Substitutions in a minibinder against an Aeromicrobium helix-turn-helix protein

The target is a helix-turn-helix domain-containing protein from Aeromicrobium, possibly just one domain of it. The site is mostly helical, with hydrophobic side chains lying among arginines and other polar residues.

Target sequence: MTAPKPRNPDAITLAEAAQLLGLSQIRVTRLRREGLLTRLDGYPSYSRSDVQAFIDNPWINGRQAALVLGVSHNRVCQLAQDEKIPVHQTASGHRVYRLQQLQVVANARRVRLRGERI

Starting binder, 78 residues: SREIELENKARNNVTRALIVSGVPDDELRGLIRDGSRELARRVRESPRFEEYMRNPPALARFAREVSAEVRARARAAA

The predicted pose of the binder on its target:
């Protein structure tokens, strides 16, 4: 038996990533396949810092984006097309958005409306 | 104003915690649109406020507990 390789201190297992995210391992694997989490070479194959970055600022879909912004799904598409909000496409071509960037937009709308909550 | 900023911070963190925790879309809609002010207020006023700002899973659990309490009160009042 050979000595184990020095462990990458940032490397975590699929099970650990799933536990940190509060998601099933199937869901975490799907995120990796879509390019929304990075696969490391070797084992363990997930990055703790990458998982934490996702927790801090998750990728969300268009339906969730609409809820965050308080607009229709169609309006989200218009805003993305007009470059009013940033948009990213996954490996399978689905549109995803960074939550914090959308929350900046939503916050500005709330401040402009002088304390009303939408 | 500072009150608006604190409410936005609490609202944003509750929303993030629910999304990261994989809350179903129908539940998320209700929590964001219909209950988010009450939830944000409960989070902001909680003695565990600083913990919740650093711990999304704990915040998501708290938010779901508050939601369940509100629903139970509504059923009892009917």
């Amino acid at each position: 038996m050979t000595a184990p390789k020095p462990r990458n201190p940032d490397a975590i297992t699929l099970a650990e990533a799933a536990q940190l995210l509060g998601l099933s391992q199937i869901r975490v694997t799907r995120l990796r396949r879509e390019g929304l989490l990075t696969r490391l070479d070797g084992y363990p194959s997930y990055s703790r810092s990458d998982v934490q970055a996702f927790i801090d600022n998750p990728w969300i879909n268009g339906r969730q984006a609409a809820l965050v912004l308080g607009v229709s799904h169609n309006r989200v598409c218009q805003l993305a097309q007009d470059e009013k909000i940033p948009v990213h496409q996954t490996a399978s071509g689905h549109r995803v958005y960074r939550l914090q960037q959308l929350q900046v937009v939503a916050n500005a709308r709330r401040v402009r409306l002088r304390g009303e909550r939408i | 104003s500072r009150e608006i900023e604190l409410e936005n911070k609490a609202r944003n963190n509750v929303t993030r915690a629910l999304i990261v925790s994989g809350v179903p879309d129908d539940e998320l809609r209700g929590l964001i649109r219909d209950g988010s002010r009450e939830l944000a207020r409960r989070v902001r006023e909680s003695p565990r406020f600083e913990e919740y700002m650093r711990n999304p899973p704990a915040l998501a659990r708290f938010a779901r507990e508050v939601s369940a309490e509100v629903r139970a009160r509504a059923r009892a009042a009917a």

At the start, binder helix 1 runs from target R110, N107 and Q103 to a hydrophobic patch of I55, P58, I60 and L99, while helix 2 meets target R63 and L67. All structures, and all calls on whether binding rises, falls or holds, are computed rather than measured. Every substitution is in the binder, and each trial is built on and compared with the best design so far.

The first trial pairs T15S in helix 1 with R37M in helix 2. T15 grazes target V68 and Q103, and R37 has no steady target contact. The pair is predicted to impair binding greatly. No reliable bound structure emerges, and the sparse original contacts do not explain why.

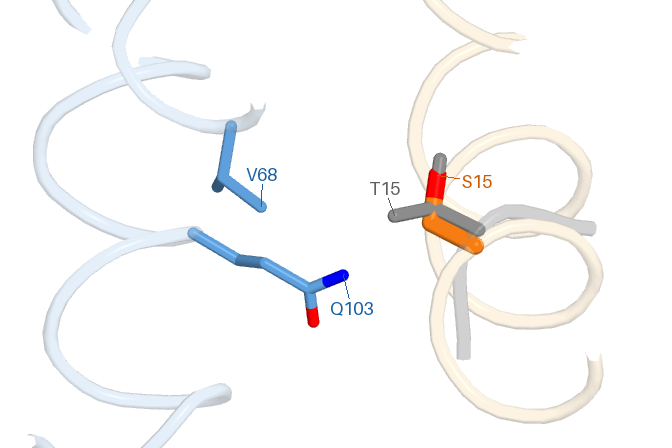
T15S near target V68 and Q103, with the old side chain gray, the new one orange and target residues blue. Throughout, dashed lines are the polar contacts of just the one model drawn; some don't hold up in repeat predictions, and the text doesn't count them.

Next is R11E, in helix 1, where the arginine sits near the like charge of target R110. This is predicted to impair binding. The glutamate hardly reaches R110, and binder P56 leaves target I55. An opposite charge probably offers little if it cannot form a salt bridge.

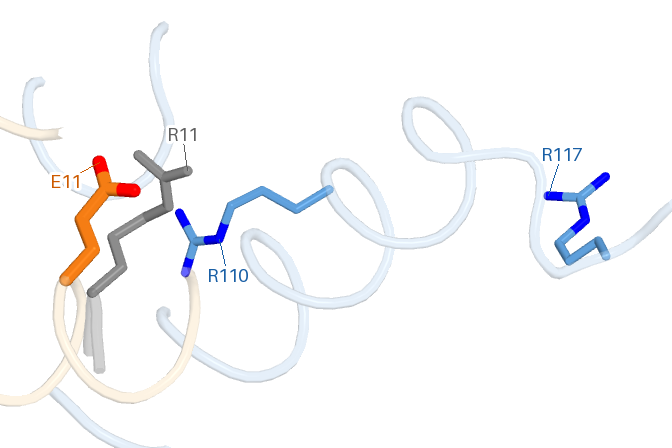
R11E with target R110 and R117.

A74F changes a helix 4 alanine with no steady target contact. Binding is predicted to improve, and F74 is carried forward. The phenylalanine makes no steady contact either, and binder R16 and P56 lose contacts with target I55. The interface does not explain the gain, which might arise within the binder's fold.

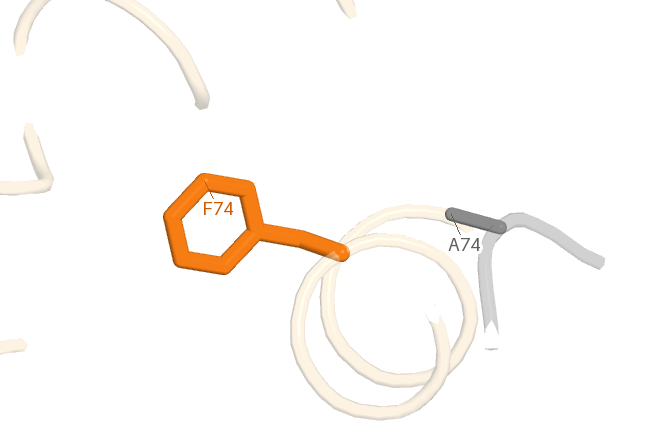
A74F, with the old binder laid onto the new pose and no target residue close enough to draw.

R11W and I19N come together in helix 1. R11 now rests against target R110, and I19 against target I60 and Q64. The prediction is greatly impaired binding, with no dependable pose. A polar asparagine may suit the hydrophobic patch poorly, though the tryptophan could also be responsible.

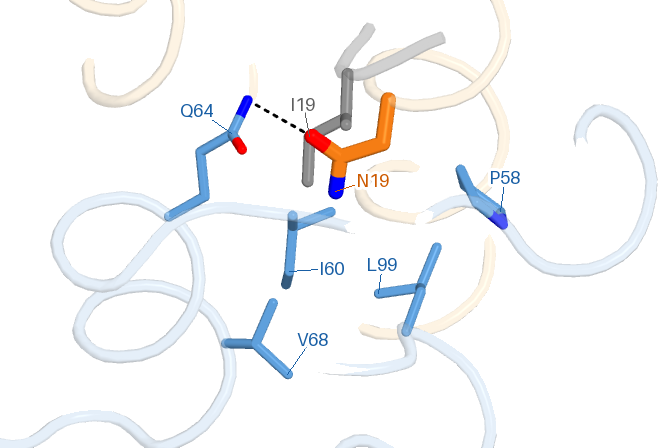
I19N with target P58, I60, Q64, V68 and L99.

R16A and L28R replace an arginine lying across target D56, P58 and L99, and a helix 2 leucine against target Q64 and L67. Together they are predicted to impair binding severely. The complex cannot be modelled with confidence; shortening one packing side chain and charging another plausibly weakens both helices' hold.

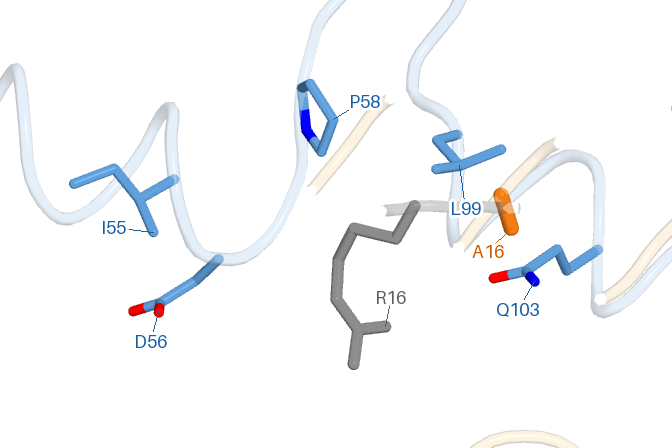
R16A with target I55, D56, P58, L99 and Q103.

In helix 2, D25L is combined with L28Y. D25 hydrogen-bonds to target N61 and Q64 and touches R63, while L28 meets target Q64 and L67. Binding is predicted to be impaired. L25 lies against target R63, Q64 and L67, and Y28 keeps the leucine's partners, adding a hydrogen bond to Q64. However, binder I4, N8 and I19 each lose a contact, so the extra bulk may displace helix 1.

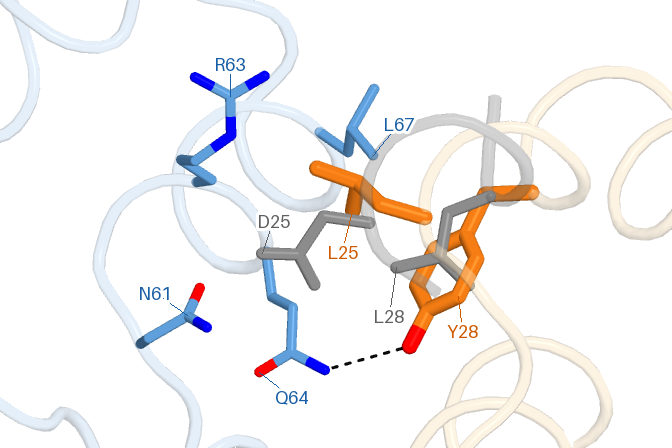
D25L and L28Y with target N61, R63, Q64 and L67.

S21A and D25T alter a helix 1 serine that brushes target G22 and L23, and the same hydrogen-bonding aspartate. This pair is predicted to improve binding, and both are kept. A21 has no steady contact, T25 retains only target R63, and binder I19 leaves target Q64. The aspartate's hydrogen bonds seem dispensable, but the contacts do not account for the gain.

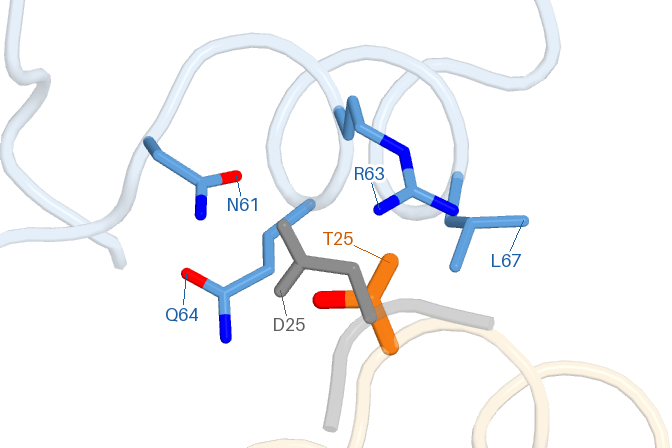
D25T with target N61, R63, Q64 and L67.

I4V and R16A shorten two helix 1 residues, I4 against target R114 and R16 across target D56, P58 and L99. The result is a predicted impairment of binding. V4 only skims R114, A16 only skims P58 and L99, and binder L28 loses target L67. Both positions may need more reach, though their effects cannot be separated.

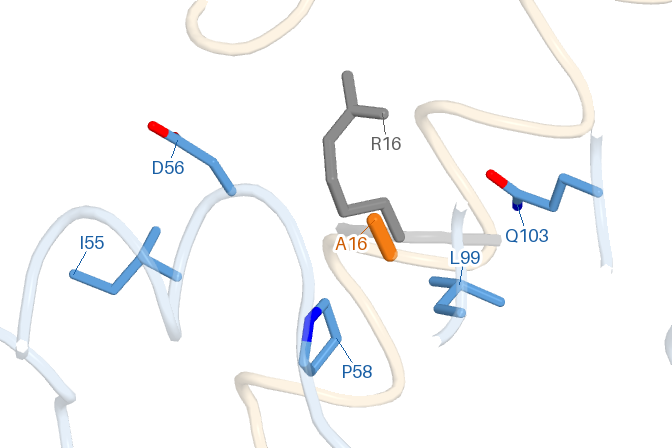
R16A with target I55, D56, P58, L99 and Q103.

N12H replaces a helix 1 asparagine that touches target Q103, hydrogen-bonds to it through the backbone, and also bonds to target N107. Predicted binding is essentially unchanged, and N12 stays. Histidine preserves both Q103 contacts, while it and binder N8 lose N107. This suggests that Q103 is the more important partner.

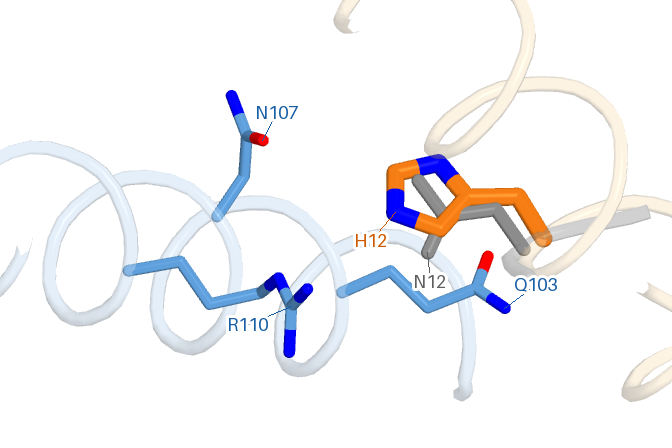
N12H with target Q103, N107 and R110.

I4Y and R16K revisit the residues resting on target R114 and on target D56, P58 and L99, respectively. Binding is predicted to be sharply impaired. Y4 still meets R114, but K16 loses D56, and binder N8 and R11 come away from target N107 and R110. Lysine may be a poor stand-in for arginine's broad charged tip, or the tyrosine may unsettle the helix.

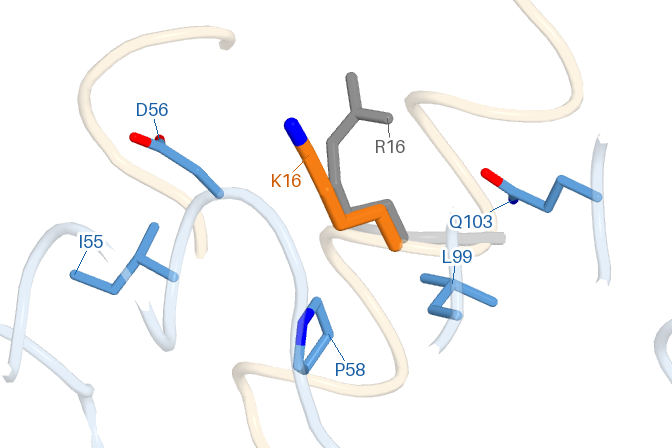
R16K with target I55, D56, P58, L99 and Q103.

N8Q and R29K are conservative swaps, of a helix 1 residue touching target N107 and a helix 2 residue touching target L67. Binding is predicted to stay about level, and neither is adopted. Both keep their partners, probably because the chemistry is so similar. A new salt bridge from binder D26 to target R63 brings no evident net benefit.

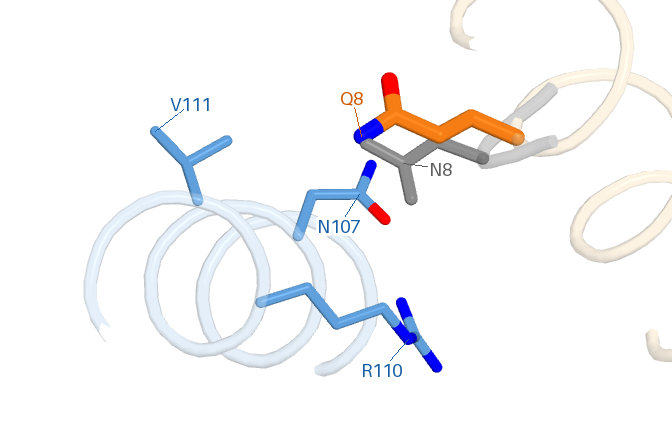
N8Q with target N107, R110 and V111.

I4F and A21I enlarge residues at opposite ends of helix 1, where I4 contacts target R114 and A21 has no steady partner. They are predicted to improve binding, giving a new best design so far. F4 spreads over target R110, V111 and R114, and I21 lightly touches target L21, G22 and L23, although binder N8 loses target N107. A flat ring plausibly suits the valine and the arginines' hydrocarbon stems, but either substitution could contribute.

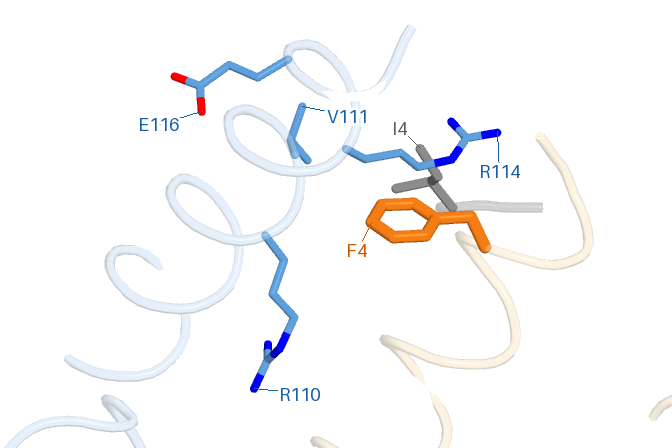
I4F with target R110, V111, R114 and E116.

G22R and L28I change a loop glycine that grazes target L23 and R27, and the leucine on target L67. A large impairment of binding is predicted, and no trustworthy pose is found. Arginine might strain the turn or repel target R27, and isoleucine's branching might fit helix 2 poorly.

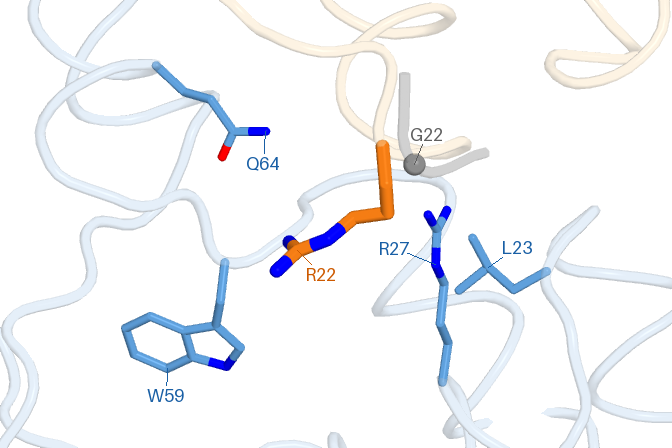
G22R with target L23, R27, W59 and Q64.

F4Y is tried with I32L. F4 covers target R110, V111 and R114, while I32, in helix 2, just reaches target L67. The pair is predicted to impair binding greatly. L32 remains marginal, Y4 and binder R11 lose R110, and binder N12 loses its bond to target N107, though contacts with target I55 return. Both tyrosine trials thus loosen this region, hinting that the hydroxyl fits badly, but neither tests it alone.

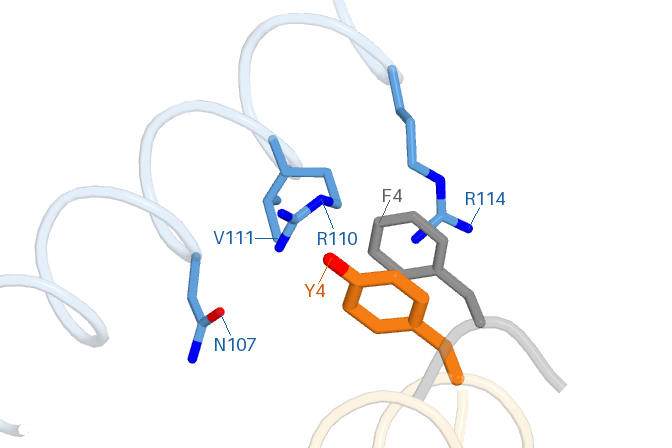
F4Y with target N107, R110, V111 and R114.

S1T and N8D concern the binder's first residue, which brushes target R114, and an asparagine now only brushing target R110. Predicted binding is heavily impaired. T1 has no steady contact, yet D8 forms salt bridges with both arginines, and the binder gains contacts with target I55 and L21. These contacts do not explain the loss; exposed salt bridges may fail to repay the cost of shedding water.

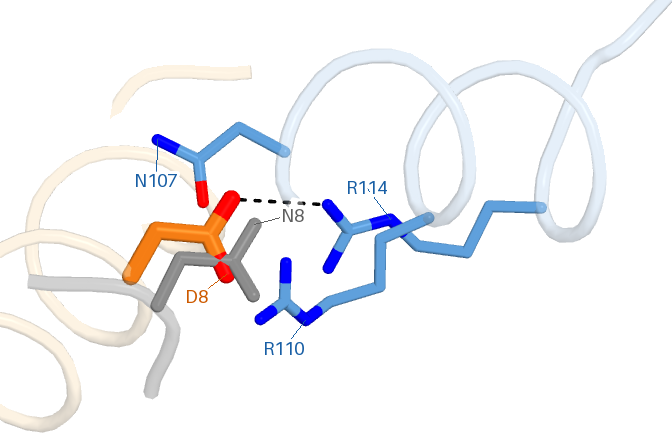
N8D with target N107, R110 and R114.

F4L, on its own, removes the ring from target R110, V111 and R114. It is predicted to impair binding. Leucine holds no steady contact, and binder N12 loses its bond to target N107, although binder V20 gains target L21. This isolates position 4 and suggests that hydrophobicity needs the ring's shape and reach.

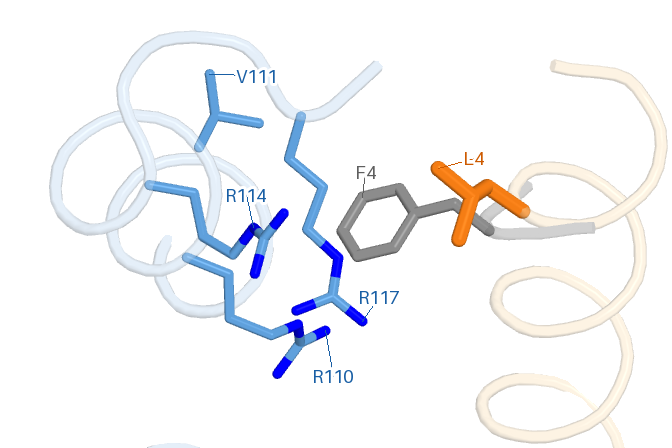
F4L with target R110, V111, R114 and R117.

I32M replaces the isoleucine at the edge of target L67. Binding is predicted to be strongly impaired. Methionine does settle against L67, and binder R16 and V20 gain contacts with target I55 and L21, so the interface gives no explanation. Isoleucine may support the binder's own packing, which would also fit the I32L trial.

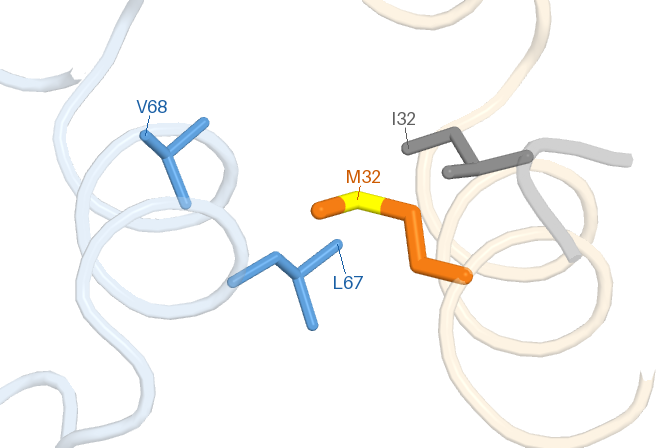
I32M with target L67 and V68.

The best design overall carries I4F, S21I, D25T and A74F, and is predicted to bind far better than the start, with a confidently modelled interface.

Final binder: SREFELENKARNNVTRALIVIGVPTDELRGLIRDGSRELARRVRESPRFEEYMRNPPALARFAREVSAEVRARFRAAA

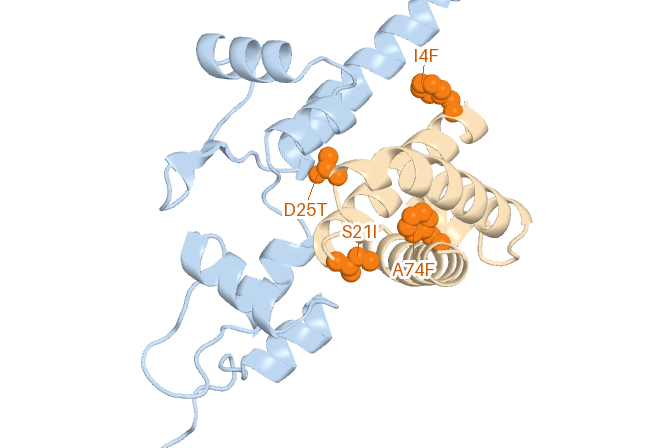
The final complex, with the target pale blue, the binder pale orange and side chains that differ from the start as orange spheres.

The predictions favor a binder whose helix 1 carries most of the interface. It has phenylalanine at position 4 over target R110, V111 and R114, arginine at 11 against target R110, and asparagine or histidine at 12 against target Q103. Further along, the long R16 lies across target D56, P58 and L99, and hydrophobic I19 and V20 cover the target's I55, P58, I60 and L99 patch. Helix 2 adds a small threonine at 25 against target R63 and leucine at 28 on target L67, while binder R64 in helix 4 hydrogen-bonds to the backbone of target L20. The predictions also favor keeping binder I32 and F74, despite little or no target contact.

On single substitutions, the predictions argue against leucine at 4, glutamate at 11 and methionine at 32. Less certainly, since these come in pairs, they disfavor valine or tyrosine at 4, aspartate at 8, shorter side chains at 16, asparagine at 19 and replacing L28. Neither acid placed near the target's arginines comes with a predicted gain, and added contacts alone are a poor guide.